Scientist: The target is a type II toxin-antitoxin system RelE/ParE family toxin from Sphingomonas.

Target sequence: MKRVRYSDEALARIEEIHAWLVEQAGSNTADRVVAALTERCDSLATFPHRGTPRPESRPYLRTIPYKRRYVIGYRVDDGQVTILGILGAGQDLDVLTDD

Starting minibinder: PSEEEVIEEILEEIKGESLEEKIADVFFDMLETMEKIGMPEKDQKKVLERVRIIMNMPDDETILEELLKLNAKLRLILRKVEAANQ

Modelled complex:
């Protein structure tokens, strides 16, 4: 089992998602949705190579989809998984950065 | 199809998930369904305000039941929109 950490960009994106949901549908909705999203990210602590490799973007990059709405971009290193970003469906993977 | 039939379709799609996961999944499906409908922003806001009310209900089984009813209505609207586009 690997440790999961979040890049600054991934954390900022999660805060943006949370803030939008608070405004649109209330804090209970936002808390539930963000908890579900982070639970999916944290699940990469086990079997982290299951995501789709994206060598056309970056050699280390892998992605998993979440609920047809988000794509979680991440990398696997010795001892840890780094969540690089959370993209909306259709966003260009090139916006992800190395952390 | 009736609202109840659509609810059963949704329940089959999410069977095996925990109650917490079902609530989140139905919410995401509602967002996607409203996008596919091309729902005007004012109507999307009305739906999301109803979601806000539902998410404040006291227990998760009730929350899921009310979200399913709302999502089934959205899916029925989507079917009408898709039929009109054929």
């Amino acid at each position: 089992m690997k440790r999961v950490r979040y890049s600054d960009e991934a954390l900022a994106r999660i805060e943006e998602i949370h803030a939008w949901l608070v405004e649109q549908a209330g804090s209970n909705t936002a808390d539930r949705v963000v908890a579900a999203l982070t639970e999916r990210c944290d699940s990469l602590a086990t079997f982290p190579h299951r995501g789709t490799p994206r060598p056309e973007s970056r050699p280390y990059l892998r992605t998993i989809p979440y609920k047809r709405r988000y794509v979680i971009g991440y990398r696997v290193d010795d001892g840890q998984v780094t969540i690089l970003g959370i993209l909306g469906a259709g966003q260009d993977l090139d916006v992800l950065t190395d952390d | 199809p009736s609202e109840e039939e659509v609810i059963e379709e949704i329940l089959e799609e999410i069977k095996g998930e925990s109650l917490e996961e079902k609530i989140a999944d139905v919410f995401f499906d509602m967002l996607e369904t409203m996008e596919k409908i091309g729902m005007p922003e004012k109507d999307q806001k009305k739906v999301l305000e109803r979601v806000r009310i539902i998410m404040n209900m006291p227990d998760d089984e009730t929350i899921l039941e009310e979200l399913l009813k709302l999502n089934a209505k959205l899916r029925l609207i989507l079917r009408k929109v898709e039929a009109a586009n054929q």

Every structure and binding outcome here is a computed prediction, with no experiment behind it.

Quick sanity check on the binder mutation Phe27Arg: gain, loss, or wash?

Colleague: A large predicted loss. Phe27, in the binder's second helix, rests against the target's Leu21, Thr29 and Val33. With arginine, no reliable bound arrangement emerges. That largely nonpolar patch probably accommodates a ring much better than a charge. The starting design remains the incumbent.

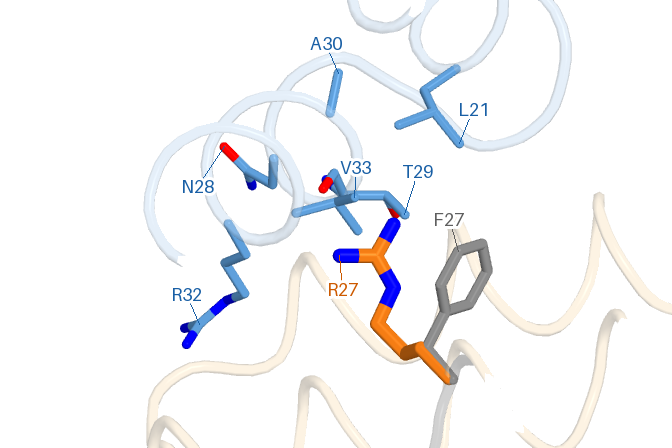
Phe27Arg laid onto the earlier design's pose near target Leu21, Thr29 and Val33, with the old side chain gray, the new one orange and target residues blue. Here and below, any dashes link polar atoms that lie close in one sampled model; the discussion ignores those that don't recur across predictions.

Scientist: Suppose Leu48Phe were present. Would this become a poorer binder?

Colleague: No, a better one by prediction, and it becomes the incumbent. Leu48, in the binder's third helix, lies against target Gln24. Phenylalanine also reaches target Trp20 and Ala25, so the broader coverage may explain the gain. Elsewhere, binder Arg52 adds a hydrogen bond to the backbone of target Gln24, while binder Glu20 loses its salt bridge to target Arg32.

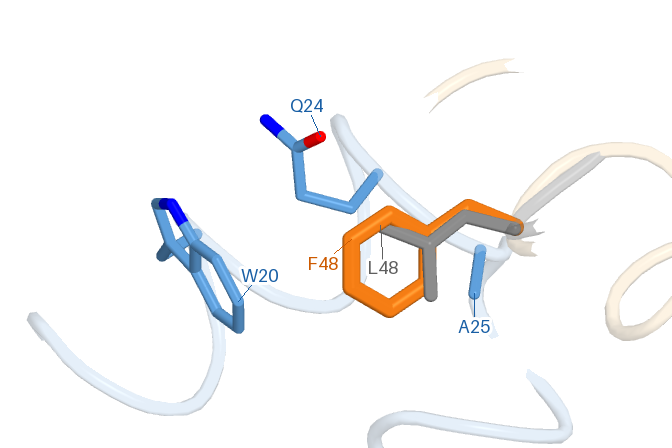
Leu48Phe beside target Trp20, Gln24 and Ala25.

Scientist: With Asn56Asp, would the binder hold the target more firmly?

Colleague: No, it is expected to hold about as firmly, so asparagine stays. Either side chain at this third-helix position hydrogen-bonds to target Asn28. They are similar in shape and both can accept a hydrogen bond, so the added charge seems to matter little.

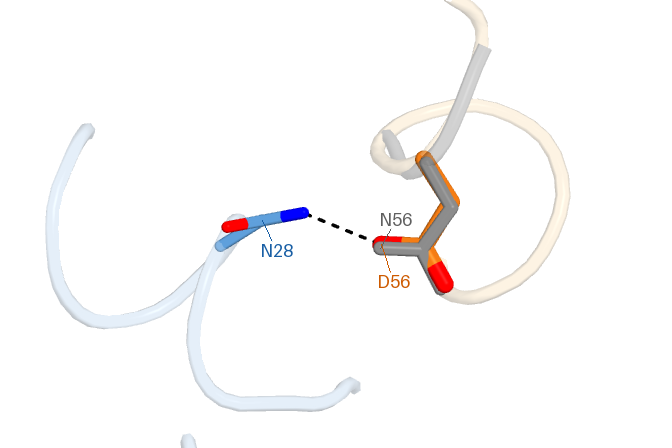
Asn56Asp beside target Asn28.

Scientist: Summarise the binding consequence of Met55Gln.

Colleague: Greatly reduced binding is predicted. Met55, in the binder's third helix, sits against target Thr29, and the glutamine variant cannot be placed with confidence. Glutamine is about as long but ends in a polar amide, which suggests that this spot needs nonpolar character. Methionine stays.

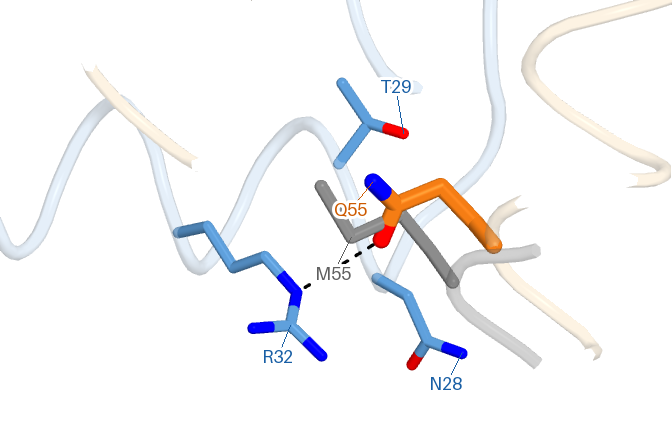
Met55Gln with target Asn28, Thr29 and Arg32.

Scientist: Does a variant with Leu31Glu and Val51Asn bind less or more avidly than the incumbent?

Colleague: Far less avidly, as modelled, so neither is kept. The binder's second-helix Leu31 leans on target Arg69, while its third-helix Val51 only grazes target Ala25 and Thr29. Glutamate might seem a natural partner for arginine, yet the variant has no dependable docked position. Making two hydrophobic side chains polar could disturb the interface or the binder's own packing, and this step cannot apportion the blame.

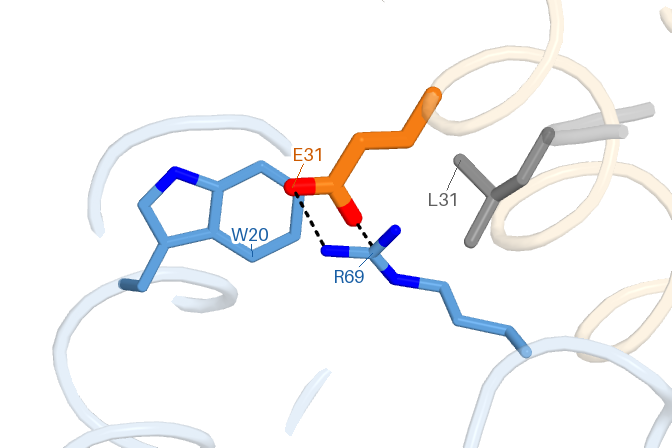
Leu31Glu with target Trp20 and Arg69.

Scientist: Glu49Asn together with Arg52Trp: gain, loss, or wash?

Colleague: A predicted wash, leaving the incumbent unchanged. Both sit in the binder's third helix. Position 49 gives up a faint contact with target Gln24. Arg52 hydrogen-bonds to the target backbone at Glu23 and Gln24 and lies over Ala25 and Gly26. Tryptophan loses those bonds but covers target Gln24, Ala25 and Gly26, and binder Glu20 regains its bridge to target Arg32. The new contacts may offset the lost ones.

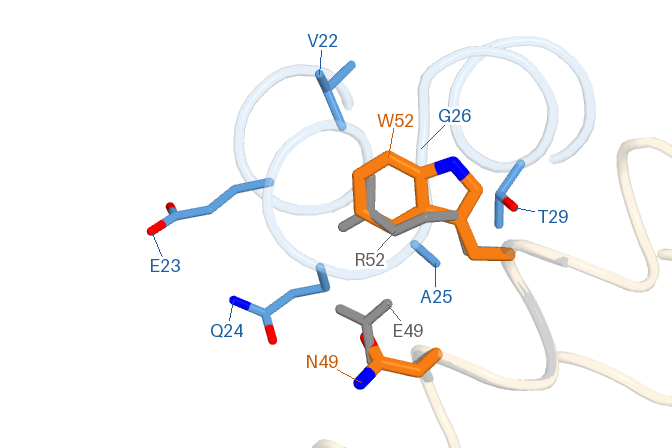
Arg52Trp and Glu49Asn with target Val22 through Gly26 and Thr29.

Scientist: Suppose Glu35Asp and Arg52Leu were present. Would the binder be poorer?

Colleague: Yes, poorer in the prediction, and both are dropped. Shortening the binder's second-helix Glu35 removes a marginal contact with target Arg69. Leucine at 52 retains only the packing against target Ala25. Salt bridges appear from binder Glu17 and Glu20 to target Lys67 and Arg32, respectively, without rescuing it. Perhaps leucine falls short because it offers neither arginine's hydrogen bonds nor tryptophan's breadth, though its effect is not isolated.

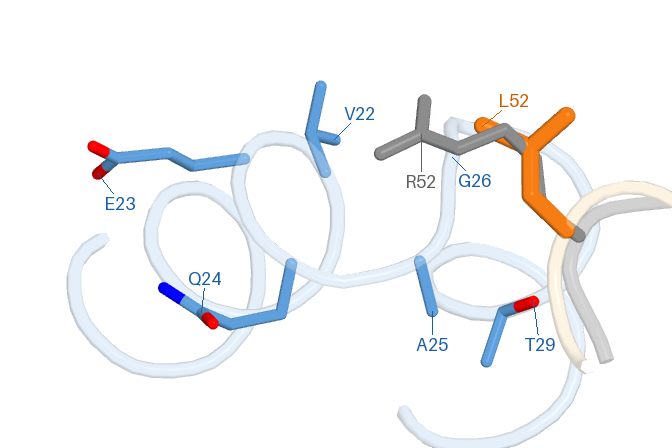
Arg52Leu with target Val22 through Gly26 and Thr29.

Scientist: Would Asp60Lys give a firmer hold?

Colleague: No, the computed hold is about the same, and aspartate stays. Asp60, in the binder's fourth helix, forms a salt bridge with target Arg32, which lysine hardly contacts. Binder Glu17 and Glu20 again pick up bridges to target Lys67 and Arg32, possibly compensating.

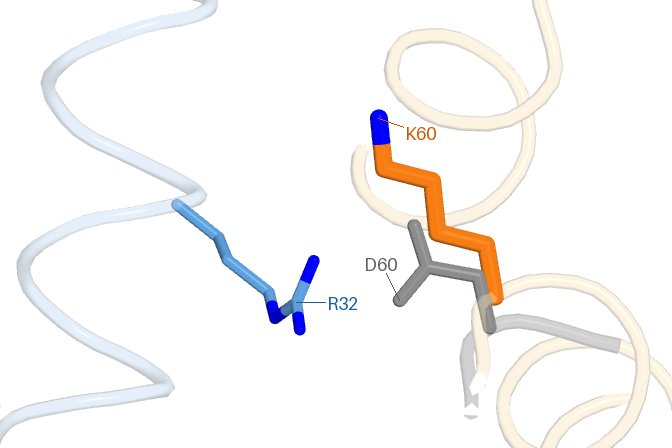
Asp60Lys beside target Arg32.

Scientist: Summarise what Phe28Leu with Lys36Glu does to binding.

Colleague: It enhances predicted binding, and both second-helix mutations join the incumbent. Leucine keeps the ring's contacts with target Val33, Tyr66 and Tyr70 but gives up Lys67 and Arg69. Binder Lys36 sits near the similarly charged target Arg68, whereas glutamate makes no persistent contact. Less repulsion, a better fit, or both could be responsible.

The surroundings shift too. Binder Asp25 gains a hydrogen bond to target Tyr66, binder Phe27 reaches target Ala25, and binder Leu31 takes over from Phe48 against target Trp20. Binder Glu32 loses its bridge to target Arg68.

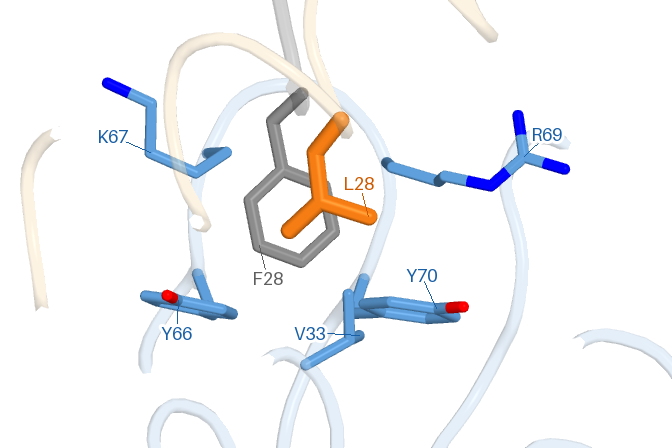
Phe28Leu among target Val33, Tyr66, Lys67, Arg69 and Tyr70.

Scientist: Does Phe48Tyr bind less or more avidly than this incumbent?

Colleague: About equally avidly, by prediction, so phenylalanine stays. Both rings rest on target Gln24, and the added hydroxyl finds no new partner on the target.

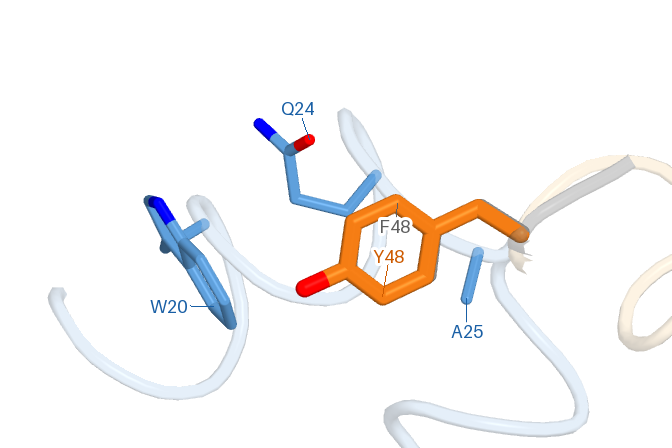
Phe48Tyr beside target Trp20, Gln24 and Ala25.

Scientist: Quick check on Asn56Asp in this background: gain, loss, or wash?

Colleague: Again a computed wash, and it is not carried forward. The hydrogen bond to target Asn28 persists, supporting the idea that either an amide or a carboxylate serves here.

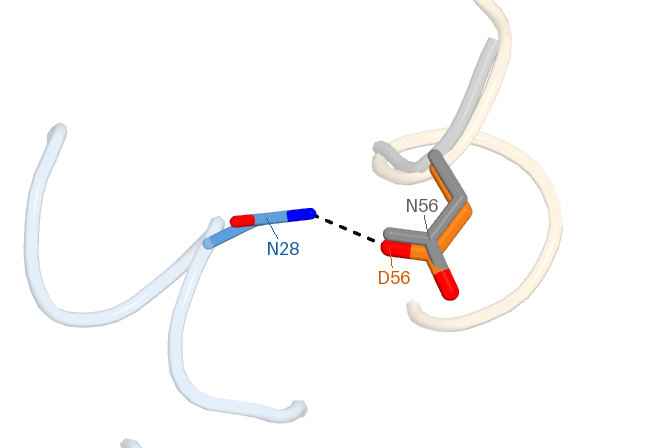
Asn56Asp with target Asn28.

Scientist: Suppose the binder carried Asp60Pro. Would it be poorer?

Colleague: No, it is predicted to be about as good, and the incumbent stands. Proline removes the salt bridge to target Arg32 and makes no lasting target contact. No replacement contact appears, so that bridge looks dispensable. Proline often disrupts helices, but any such cost is not evident here.

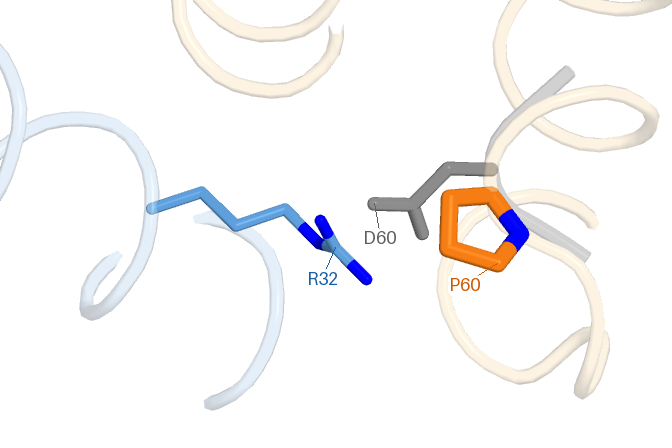
Asp60Pro beside target Arg32.

Scientist: With Phe27Ser, would the binder hold on more firmly?

Colleague: No, less firmly in the model, so phenylalanine stays. Its ring spans target Leu21, Ala25, Thr29 and Val33, while serine merely brushes Val33, probably leaving the patch poorly covered.

Other contacts rearrange. Binder Glu32 trades its salt bridge with target Arg69 for a hydrogen bond to that residue's backbone and packing against target Tyr70. Binder Leu28 gains target Lys67, but binder Leu31 comes off target Arg69, and binder Asp25 loses its bond to target Tyr66.

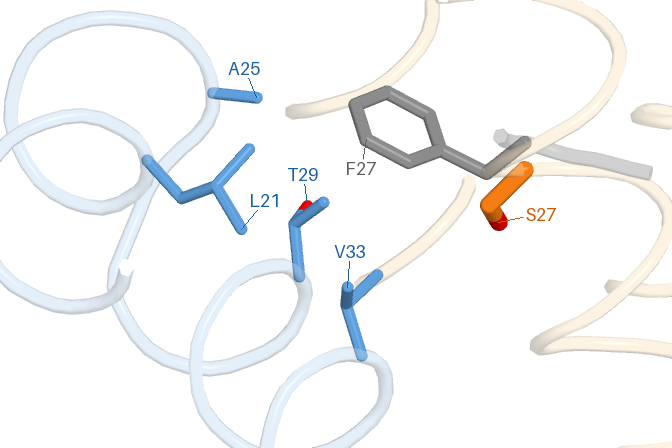
Phe27Ser with target Leu21, Ala25, Thr29 and Val33.

Scientist: Summarise the consequence of Asp29Tyr.

Colleague: Reduced predicted binding, so it is set aside. Asp29, in the binder's second helix, forms a salt bridge with target Arg68, which the uncharged tyrosine only skims. Losing that charge pairing is a plausible cause. Binder Asp25 also loses its bond to target Tyr66 and binder Arg52 leaves target Gly26, although binder Leu28 gains target Lys67.

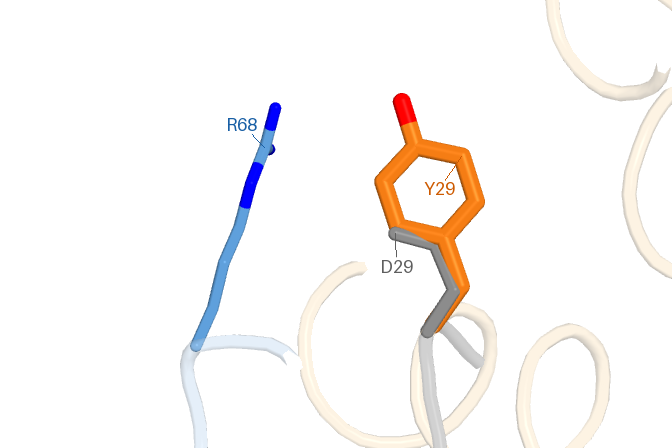
Asp29Tyr beside target Arg68.

Scientist: Does Phe27Met combined with Glu32Thr bind less or more avidly?

Colleague: Much less avidly, according to the prediction, and neither is kept. This step replaces both the ring on the target's nonpolar patch and the second-helix glutamate that bridges to target Arg69. No trustworthy complex results, so contacts cannot tell us which matters more, or whether methionine alone would be tolerated.

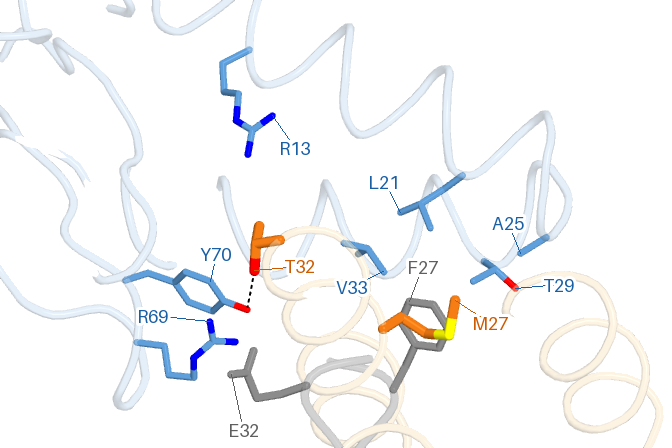
Phe27Met and Glu32Thr with target Leu21, Ala25, Thr29, Val33, Arg69 and Tyr70.

Scientist: And Ala24Val: gain, loss, or wash?

Colleague: A predicted gain, and it enters the incumbent. Ala24, in the binder's second helix, scarcely reaches target Arg32, Val33, Ala36 and Tyr66. Valine settles against the first three, suggesting that its extra methyl groups fill spare room. Binder Glu20 and Leu28 gain packing against target Arg32 and Lys67, respectively, and binder Glu21 no longer sits close to the like charge of target Glu39. Binder Asp25 loses its bond to target Tyr66, so that bond appears inessential.

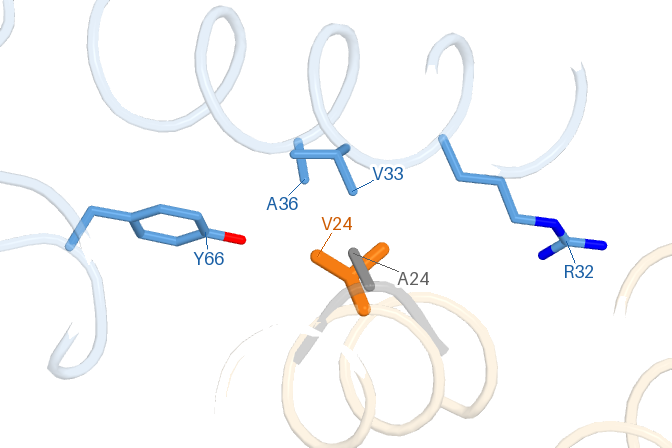
Ala24Val among target Arg32, Val33, Ala36 and Tyr66.

Scientist: Suppose Phe48Leu restored the starting residue. Would the binder be poorer?

Colleague: No, about as good as before in the model, though the incumbent keeps phenylalanine. Both side chains meet target Gln24, and with leucine, binder Arg52 loses its hydrogen bond to that residue's backbone. The ring's earlier advantage may have faded because it no longer packs against target Trp20 and Ala25, which binder Leu31 and Phe27 now cover.

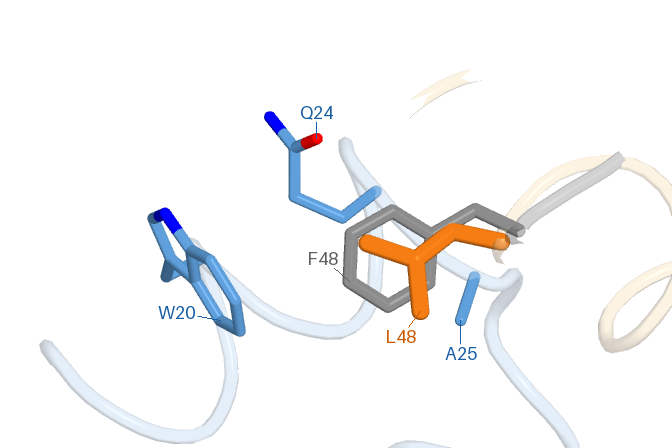
Phe48Leu beside target Trp20, Gln24 and Ala25.

Scientist: Would Phe27Asn make the hold firmer?

Colleague: No, the expected hold is far weaker, and the incumbent stands. Asparagine only grazes target Thr29 and Val33 and loses Leu21 and Ala25. A small polar amide is presumably a poor match for that surface. Binder Leu31 and Glu32 lose their packing and salt bridge with target Arg69, which pairs with binder Glu36 instead. Binder Met55 replaces Glu20 in packing against target Arg32, and binder Arg75 approaches the like charge of target Arg68.

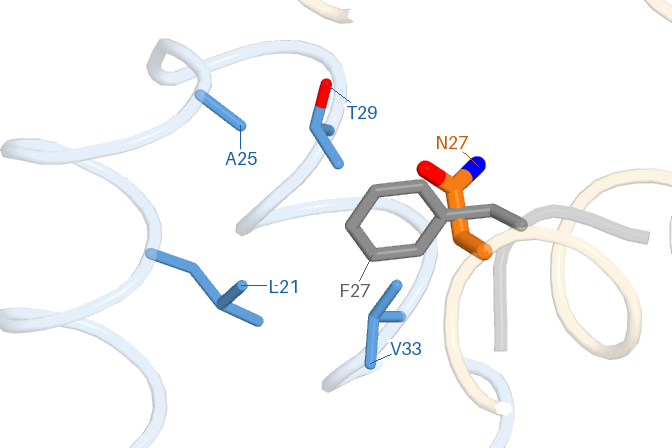
Phe27Asn with target Leu21, Ala25, Thr29 and Val33.

Scientist: Which design ranks best overall?

Colleague: The one carrying Ala24Val, Phe28Leu, Lys36Glu and Leu48Phe. It ranks far above the start in predicted binding, and its interface is modelled with confidence.

Its sequence: PSEEEVIEEILEEIKGESLEEKIVDVFLDMLETMEEIGMPEKDQKKVFERVRIIMNMPDDETILEELLKLNAKLRLILRKVEAANQ

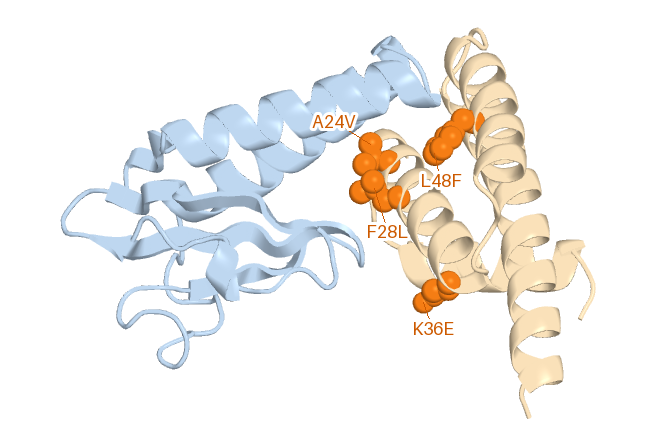
The whole final complex, with the target pale blue, the binder pale orange and side chains that differ from the start as orange spheres.

Scientist: What does this target want from a binder?

Colleague: The predictions favor a well-fitted hydrophobic face on the binder's second helix. Phe27 has the clearest support, covering target Leu21, Ala25, Thr29 and Val33. Beside it, valine at 24 does better than alanine against target Arg32, Val33 and Ala36. Binder Leu28 meets target Val33, Tyr66, Lys67 and Tyr70, and binder Leu31 meets target Trp20 and Arg69, though the evidence for both comes from paired mutations.

Around that face, they favor acidic side chains opposite the target's basic stretch. In the best design, binder Asp25 pairs with target Lys67, binder Asp29 and Glu36 with target Arg68, and binder Glu32 with target Arg69. Of these, only Asp29 is tested alone.

On the binder's third helix, they favor nonpolar Met55 against target Thr29 and, more tentatively, a large side chain at 52 that bonds to or covers the target around Gln24 to Gly26. Binder position 48 accepts leucine or an aromatic ring, with phenylalanine's benefit depending on its neighbors. Position 56 takes asparagine or aspartate, and 60 is permissive.

The predictions argue against charged or small polar residues at binder position 27, glutamine at 55, tyrosine in place of the acid at 29, and making 31 and 51 polar together.